A lone tryptophan lies exposed on a β-strand of the bacterial cold shock-like protein CspA, beside a tyrosine and two phenylalanines. This aromatic surface and the charged loops around it were the target site for a helical minibinder of 91 residues.

Target sequence: MQTETGIVKWFNNEKGYGFIKPESGGKDLFAHHTDIMGTGFKTLEENQRVSYVAAEGQKGPQAKSIQVI

Starting binder sequence: SAKEARDNLKMVRLIVELLREGNVPAALAGIRAMIEDDGEAMAKVKSFRKLVRFLKKVSKKEIKKALGEKNFKRLMELIKKYGAKAEEEDD

The predicted pose of the binder on its target:
Amino acid sequence: MQTETGIVKWFNNEKGYGFIKPESGGKDLFAHHTDIMGTGFKTLEENQRVSYVAAEGQKGPQAKSIQVI
Amino acid sequence: SAKEARDNLKMVRLIVELLREGNVPAALAGIRAMIEDDGEAMAKVKSFRKLVRFLKKVSKKEIKKALGEKNFKRLMELIKKYGAKAEEEDD
């Protein structure tokens, strides 16, 4: 699994989901709060730069292991 | 609340943009999340009929695979209840 970087396009902190725009120029990825590294209920802010692993599979493309950098 | 309504509208508008851009997997992931949270709230947003219009261009097989059977059935119910007006109007 390769780590990638992207910019938080928007994230609903109350619902715990949103989208990340890859810096590579690829298609946006769905982000869920359970995939943000850390403890407790994690949130993201619009325009934060993040690292993540793009996951592929039966559930579709998602950003996993998300870390604010 | 007014904040919740605004956030729901923004989420549906983002999903519509993803569908328009051809990013179907991300759009379906967003739809799945809204259905599991509050599908009725998603379907009541003004932009939902536009979401339905773009979603019709996606195969039902792909939609069902991304959402799973339960969420797919729920989505079909919501489209029938809130989306049918857009389908009945001529271009």
């Amino acid at each position: 699994m390769q780590t990638e970087t992207g910019i938080v396009k928007w994230f609903n902190n109350e619902k715990g989901y949103g989208f990340i725009k890859p810096e590579s120029g690829g298609k946006d990825l769905f982000a869920h709060h359970t995939d943000i590294m850390g403890t407790g209920f994690k949130t993201l802010e619009e325009n934060q730069r993040v690292s993540y692993v793009a996951a592929e599979g039966q559930k579709g493309p998602q950003a996993k292991s998300i870390q604010v950098i | 609340s007014a904040k919740e309504a605004r956030d729901n509208l923004k989420m549906v508008r983002l999903i519509v943009e993803l569908l328009r851009e051809g990013n179907v997997p991300a759009a379906l992931a967003g739809i799945r999340a809204m259905i599991e949270d509050d599908g009725e709230a998603m379907a009541k947003v003004k932009s939902f009929r536009k979401l339905v219009r773009f979603l019709k261009k996606v195969s039902k097989k792909e939609i069902k695979k991304a959402l799973g059977e339960k969420n797919f059935k729920r989505l079909m119910e919501l489209i029938k209840k809130y989306g049918a007006k857009a389908e009945e109007e001529d271009d």

All complexes were modelled, and the binding outcomes drawn from them were predictions rather than measurements.

In the starting model, binder helix 1 lay across target W10, Y17 and F19, the following loop met target K27 and D28, and helix 2 ran over target P61, F30, Y17 and K15. Each trial introduced one or more mutations into the best design so far, termed the template.

The first trial made K81E in binder helix 6, where the lysine had no stable contact with the target. The prediction was that, should K81E be adopted, the target would be held more tightly, and the variant became the template. The glutamate made no lasting contact either, so the contacts did not explain the gain.

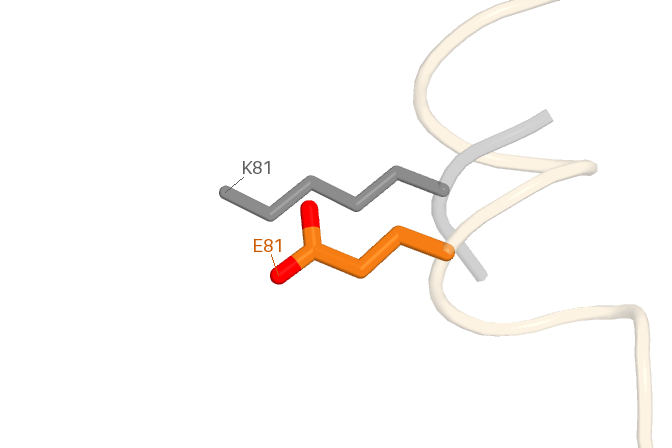
Binder mutation K81E, with the old side chain in gray and the new in orange; target residues, blue in other close-ups, are too distant to appear. The close-ups each come from a single predicted structure, whose polar contacts are dashed; the text follows the consensus of the predictions, so the two can differ.

A26Y/A29I enlarged two alanines in helix 2, of which A26 grazed target F19 and D28 and A29 rested on target F30. Predicted binding was far worse than that of the template, which was retained. The variant could not be placed on the target with confidence. Crowding was a plausible cause, although neither mutation could be singled out.

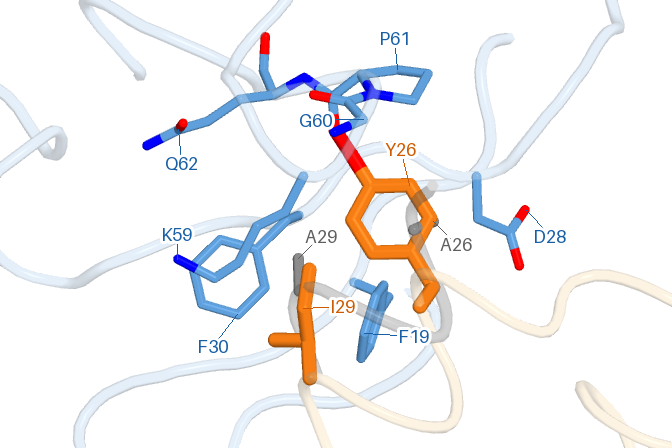
A26Y/A29I, with target residues including F19, D28, F30 and P61.

D7E lengthened a helix 1 aspartate that lay against target W10 and near the like-charged target E14. It was flagged for a large predicted loss of affinity and discarded. The glutamate hydrogen-bonded to W10, but binder E4 lost its salt bridge to target K15, and binder L14 came away from target F19. Accommodating the new bond may have shifted the helix.

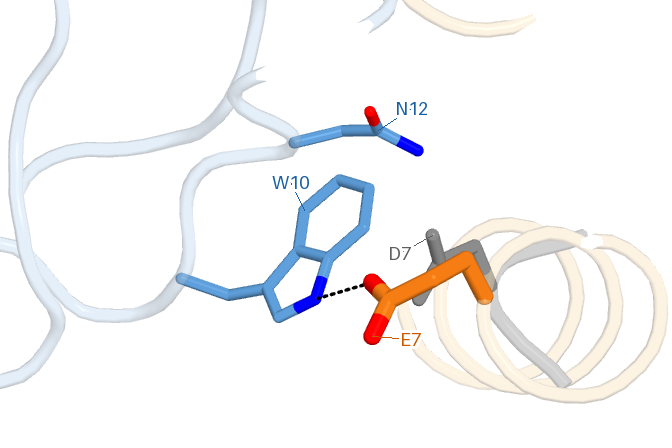
D7E beside target W10 and N12.

G22Q added a side chain to the binder loop, where the glycine made only glancing contact with target K27. Were it adopted, the target was expected to be held about as tightly, so the template stood. Q22 formed a backbone hydrogen bond to K27, while a salt bridge between binder K3 and target E14 disappeared, and these changes may have offset each other.

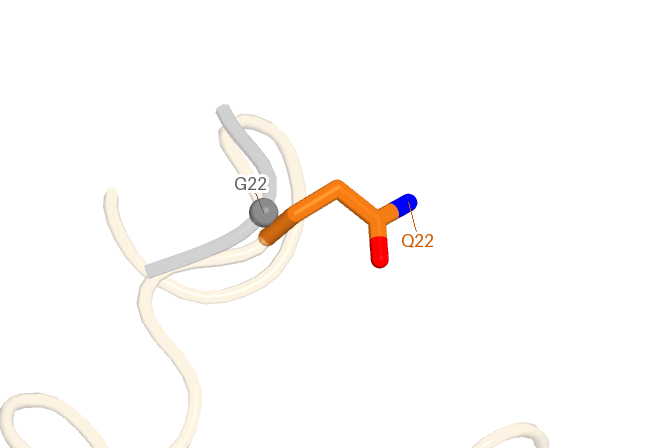
G22Q, with no target residue near enough to be drawn.

L14A/D37Y replaced a helix 1 leucine seated on target W10 and F19, and a helix 2 aspartate that lay against target K15 in a salt bridge. Computed binding fell far below that of the template, and the pair was rejected. No reliable complex emerged. Alanine would cover less of the aromatic rings and tyrosine would lack the charge that paired with K15, so either could have been responsible.

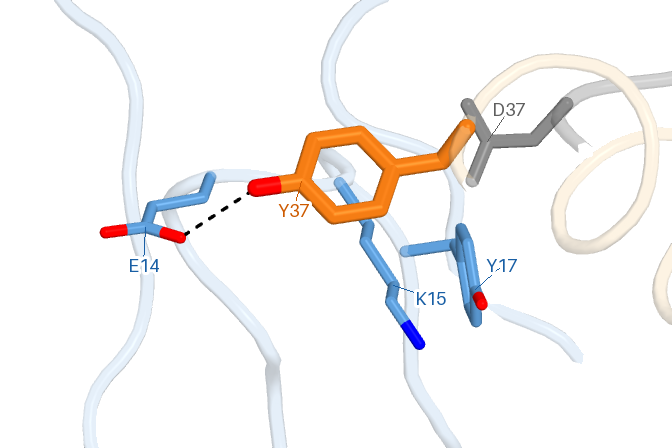
D37Y with target E14, K15 and Y17.

E4Q neutralized the helix 1 glutamate that formed a salt bridge with target K15. The prediction marked it as making little difference to affinity, and it was not kept. The glutamine only brushed target E14, which also lost its salt bridge to binder K3. These ion pairs near the end of the helix, probably well solvated, appeared to contribute little.

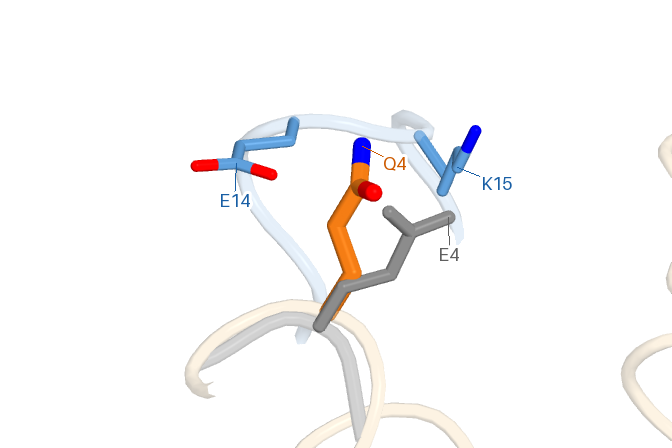
E4Q near target E14 and K15.

N23E/A33M altered the loop and helix 2. Binder N23 had leaned on target K27 and hydrogen-bonded to the backbone of target D28, while binder A33 had sat against target Y17 and F30. With both mutations, the target was predicted to be held far more weakly, and the template remained. The binding mode became uncertain. Glutamate cannot donate a side-chain hydrogen bond as asparagine can, and methionine may have been too large to fit against the rings, but the effects were not separable.

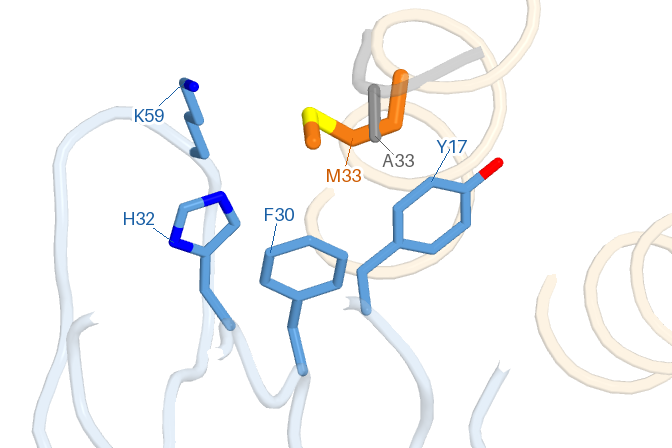
A33M among target Y17, F30, H32 and K59.

N8D/A29L changed a helix 1 asparagine with no persistent target contact and the helix 2 alanine on target F30. Predicted binding was better than that of the template, and both mutations were carried forward. D8 formed a salt bridge with target K15 in place of binder E4, and L29 reached beyond F30 to target G60 and P61. Target E14 lost both its pairing with binder K3 and its unfavorable proximity to binder D7. The gain may have come from the rearranged charges, the broader nonpolar contact, or both.

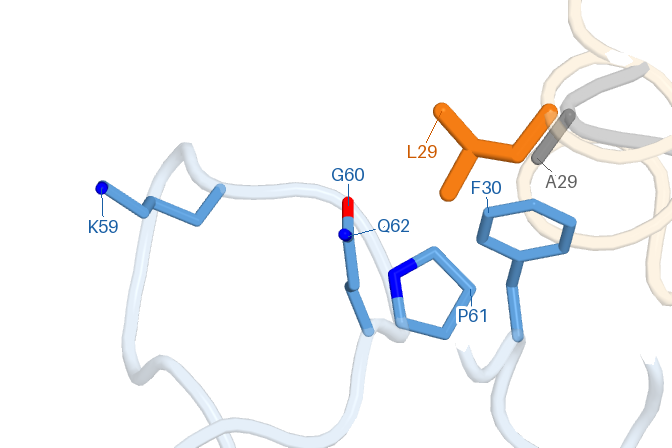
A29L with target F30 and residues K59 to Q62.

A2S/D7Q modified helix 1, where A2 had no regular partner and D7 lay against target W10. The pair registered as roughly neutral for predicted affinity and was set aside. S2 stayed clear of the target, Q7 preserved the contact with W10, and binder R32 approached the like-charged target K59. As glutamine is similar in size to glutamate, length alone seemed unlikely to explain the D7E result, although the templates differed.

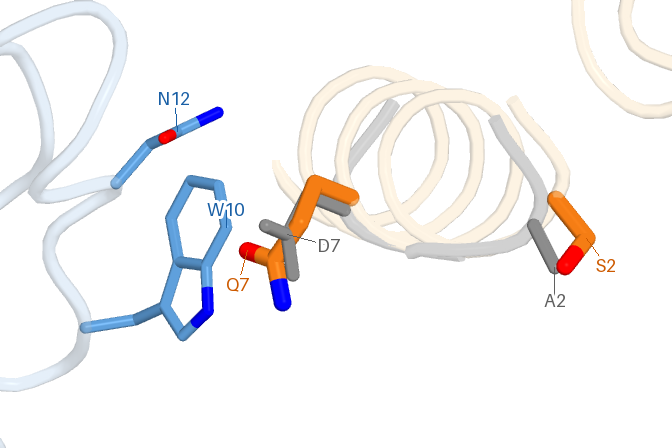
A2S/D7Q, with target W10 and N12.

G22Q was then tried on the current template, whose loop glycine still skimmed target K27. If it were adopted, the modelled hold on the target would be about equally tight, so glycine was retained. The glutamine likewise scarcely reached K27, and binder E4 came near the like-charged target E14. The added side chain apparently found little to engage.

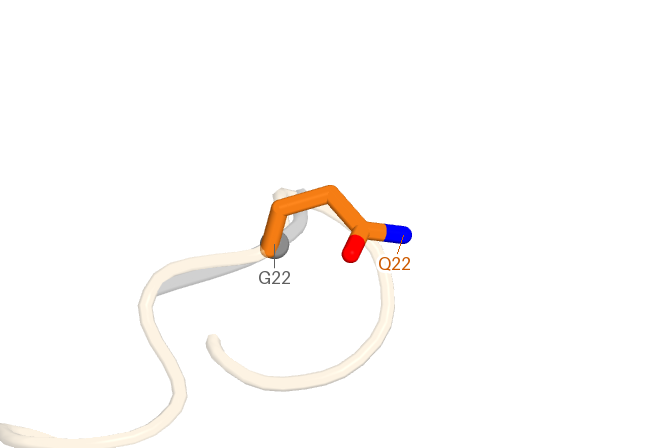
G22Q, with no target residue within drawing distance.

L29A/M34Y reverted the helix 2 leucine spanning target F30, G60 and P61, and replaced a methionine of the same helix that touched target Y17. Binding was computed to be far worse than the template's, and neither change was kept. A29 retained only F30, while Y34 met target K15 and Y17 and binder R32 met target K59. Binder D8 lost its salt bridge to K15, binder D37 its packing there, and binder L14 its contact with target F19. Both the reduced coverage at position 29 and an intrusion of tyrosine beside K15 may have contributed.

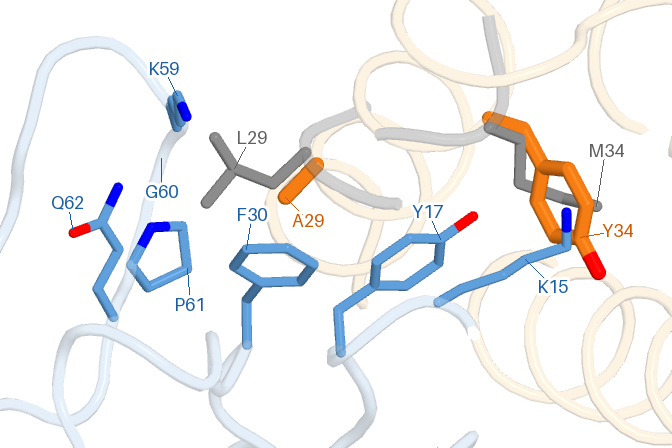
L29A/M34Y, with target residues including K15, Y17, F30 and P61.

E17R reversed the charge of a helix 1 glutamate in marginal contact with target K9. The prediction signalled a loss of affinity, and the template was unchanged. The arginine placed a positive charge near K9, and binder L29 gained contact with target K59. Repulsion was a possible cause, though its cost might have depended on how this particular template sat on the target.

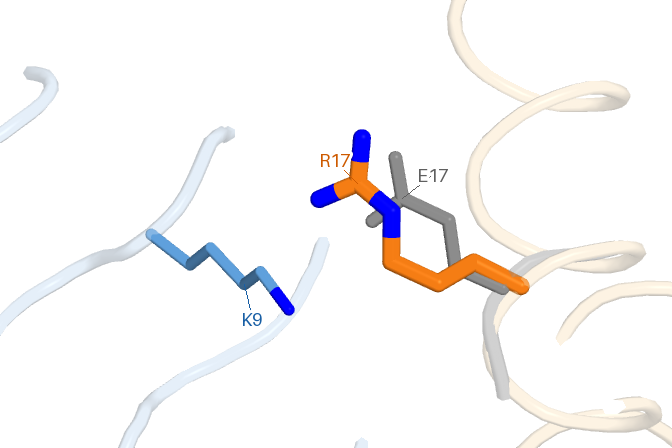
E17R beside target K9.

E4K/G30E changed a helix 1 glutamate that no longer had a steady partner and a helix 2 glycine that just reached target F19 and F30. Should the pair be adopted, the target was expected to be held far more weakly, so it was dropped. The model yielded no dependable arrangement of the two proteins. Forcing a carboxylate against the phenylalanines would probably be costly in both space and desolvation, but a contribution from E4K was not excluded.

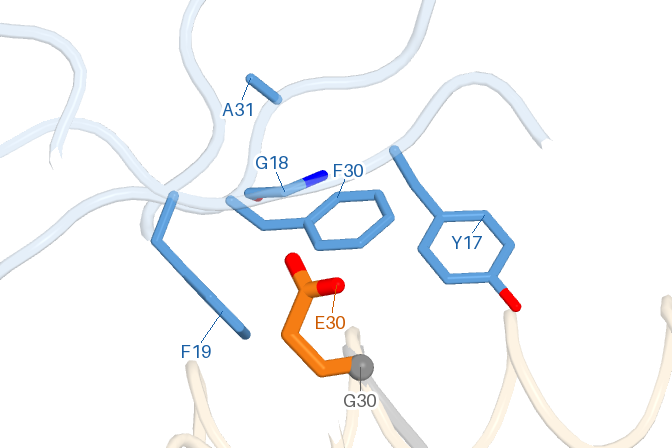
G30E superimposed on the earlier design's pose, with target residues including Y17, F19 and F30.

A33I placed a β-branched side chain in helix 2, where alanine had fitted against target Y17 and F30. Predicted binding was far poorer than that of the template, and alanine stayed. The binder again lacked a well-defined placement. This single mutation suggested that the rings left room for little more than a methyl group, consistent with the earlier variant containing A33M.

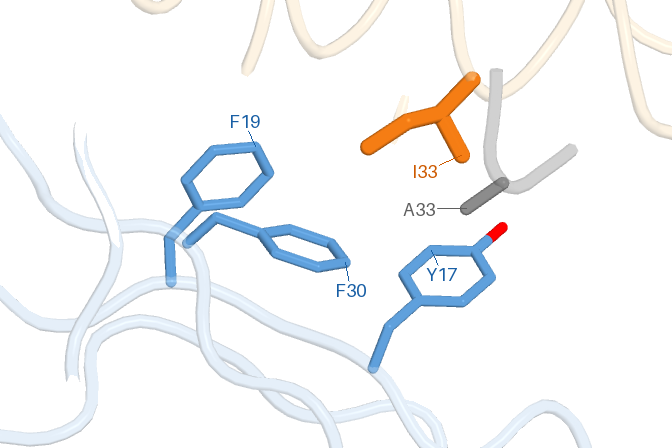
A33I with target Y17, F19 and F30.

K10I/L29F replaced a helix 1 lysine lying along target W10 and the helix 2 leucine on target F30, G60 and P61. The pair was flagged for a predicted decline in affinity and was not retained. I10 still touched W10, whereas F29 contacted target F30, K59, G60 and Q62 but left P61. Binder M34 parted from target Y17, and binder R32 neared the positive K59. The larger ring may have displaced helix 2, although L29F was not tested alone.

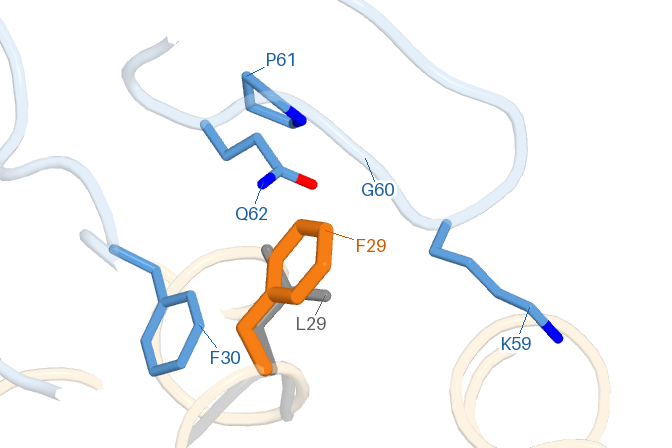
L29F with target F30 and residues K59 to Q62.

L18N put a polar amide in helix 1, where leucine had pressed against target F19 and D28. With this mutation, the target was predicted to be held more tightly, and the variant became the template. The asparagine touched both residues only lightly, but binder I15 settled on F19, binder G22 made a backbone hydrogen bond to target K27, and binder L29 reached target Q62. Binder E21 also no longer lay near the like-charged D28. Removing a hydrophobic group from beside that carboxylate may have allowed the surrounding interface to seat better.

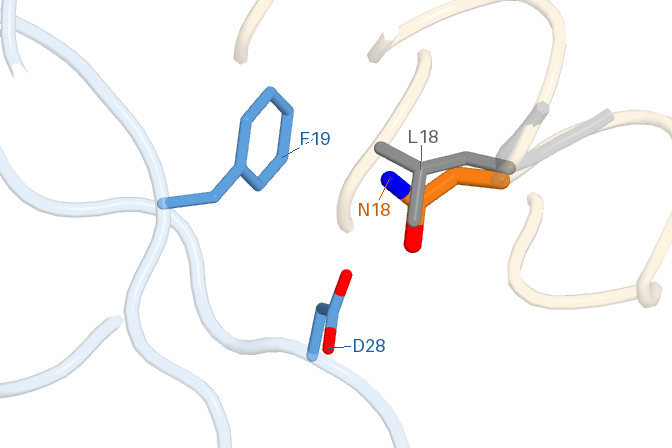
L18N with target F19 and D28.

E17K replaced the helix 1 glutamate that, in the new template, formed a salt bridge with target K9. Modelled binding was on par with that of the template, which was kept. The lysine brought like charges together at no evident cost, suggesting that the salt bridge added little.

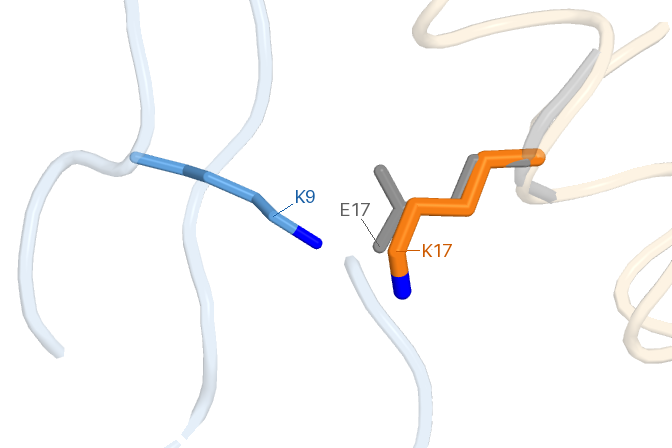
E17K beside target K9.

M11T shortened a helix 1 methionine that stretched across target W10, Y17 and F19. The prediction indicated essentially unchanged affinity, and methionine was retained. The threonine hydrogen-bonded to W10 and kept contact with Y17, but no longer covered F19. Binder N18 closed on target D28 and hydrogen-bonded to it, while binder G22 lost its bond to target K27. New polar contacts may have compensated for those lost.

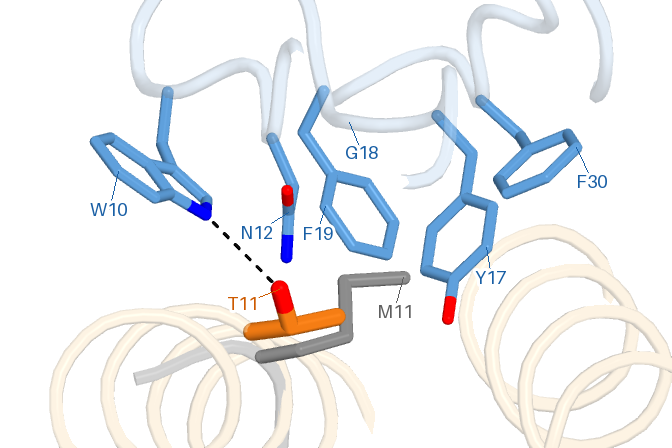
M11T, with target residues including W10, Y17 and F19.

E17R was repeated on the template containing N18, where the glutamate was paired with target K9. Were it adopted here, the target was expected to be held about equally tightly, and the template stood. The arginine again lay near K9, so this repulsion alone could not account for the earlier loss, and the contacts left the difference unexplained.

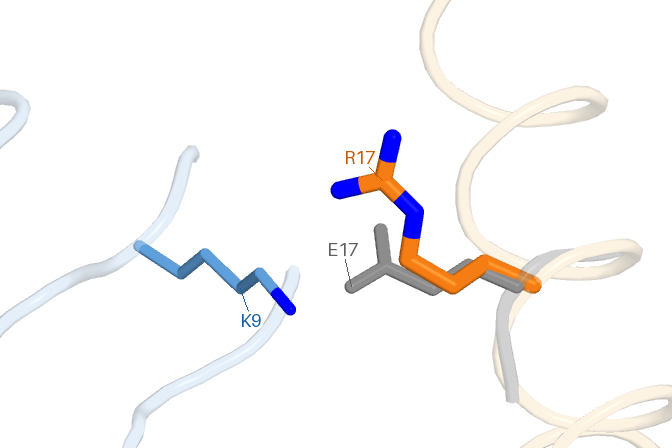
E17R shown with target K9.

The best design overall carried N8D/L18N/A29L/K81E. It was predicted to bind far better than the starting design, and its interface was modelled with confidence.

Final binder sequence: SAKEARDDLKMVRLIVENLREGNVPAALLGIRAMIEDDGEAMAKVKSFRKLVRFLKKVSKKEIKKALGEKNFKRLMELIKEYGAKAEEEDD

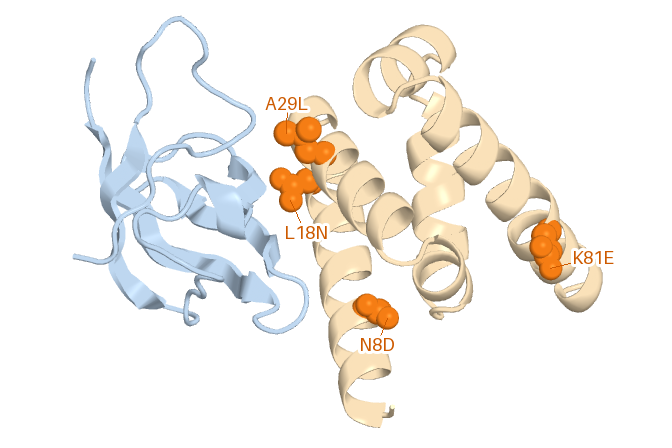
The final complex, with the target in pale blue, the binder in pale orange and the side chains that differ from the start as orange spheres.

Taken together, the predictions favored a binder that covered the aromatic face of CspA with closely fitted side chains. On helix 1, M11, L14 and I15 supplied nonpolar contact across target W10, Y17 and F19, with D7 and K10 flanking the tryptophan. Threonine was tolerated at position 11, and asparagine was preferred to leucine at position 18, beside target D28. On helix 2, P25 and A26 met target P61, and A33 and M34 met target Y17. Position 33 called for a small side chain, while leucine at position 29, introduced together with D8, linked target F30 to the loop containing P61.

Around this core, the favored design presented aspartates at positions 8 and 37 to target K15, and hydrogen bonds from binder G22 and N23 to target K27 and D28. The salt bridges from binder positions 4 and 17 appeared dispensable, although arginine at 17 was unfavorable in one template. The predictions argued most directly against glutamate at position 7 and added bulk at position 33. Less certainly, because the mutations came in pairs, they also disfavored giving up binder L14, N23 or D37, introducing aromatic rings at positions 29 or 34, and placing large or charged side chains at positions 26 and 30, where helix 2 passed close to the target's phenylalanines.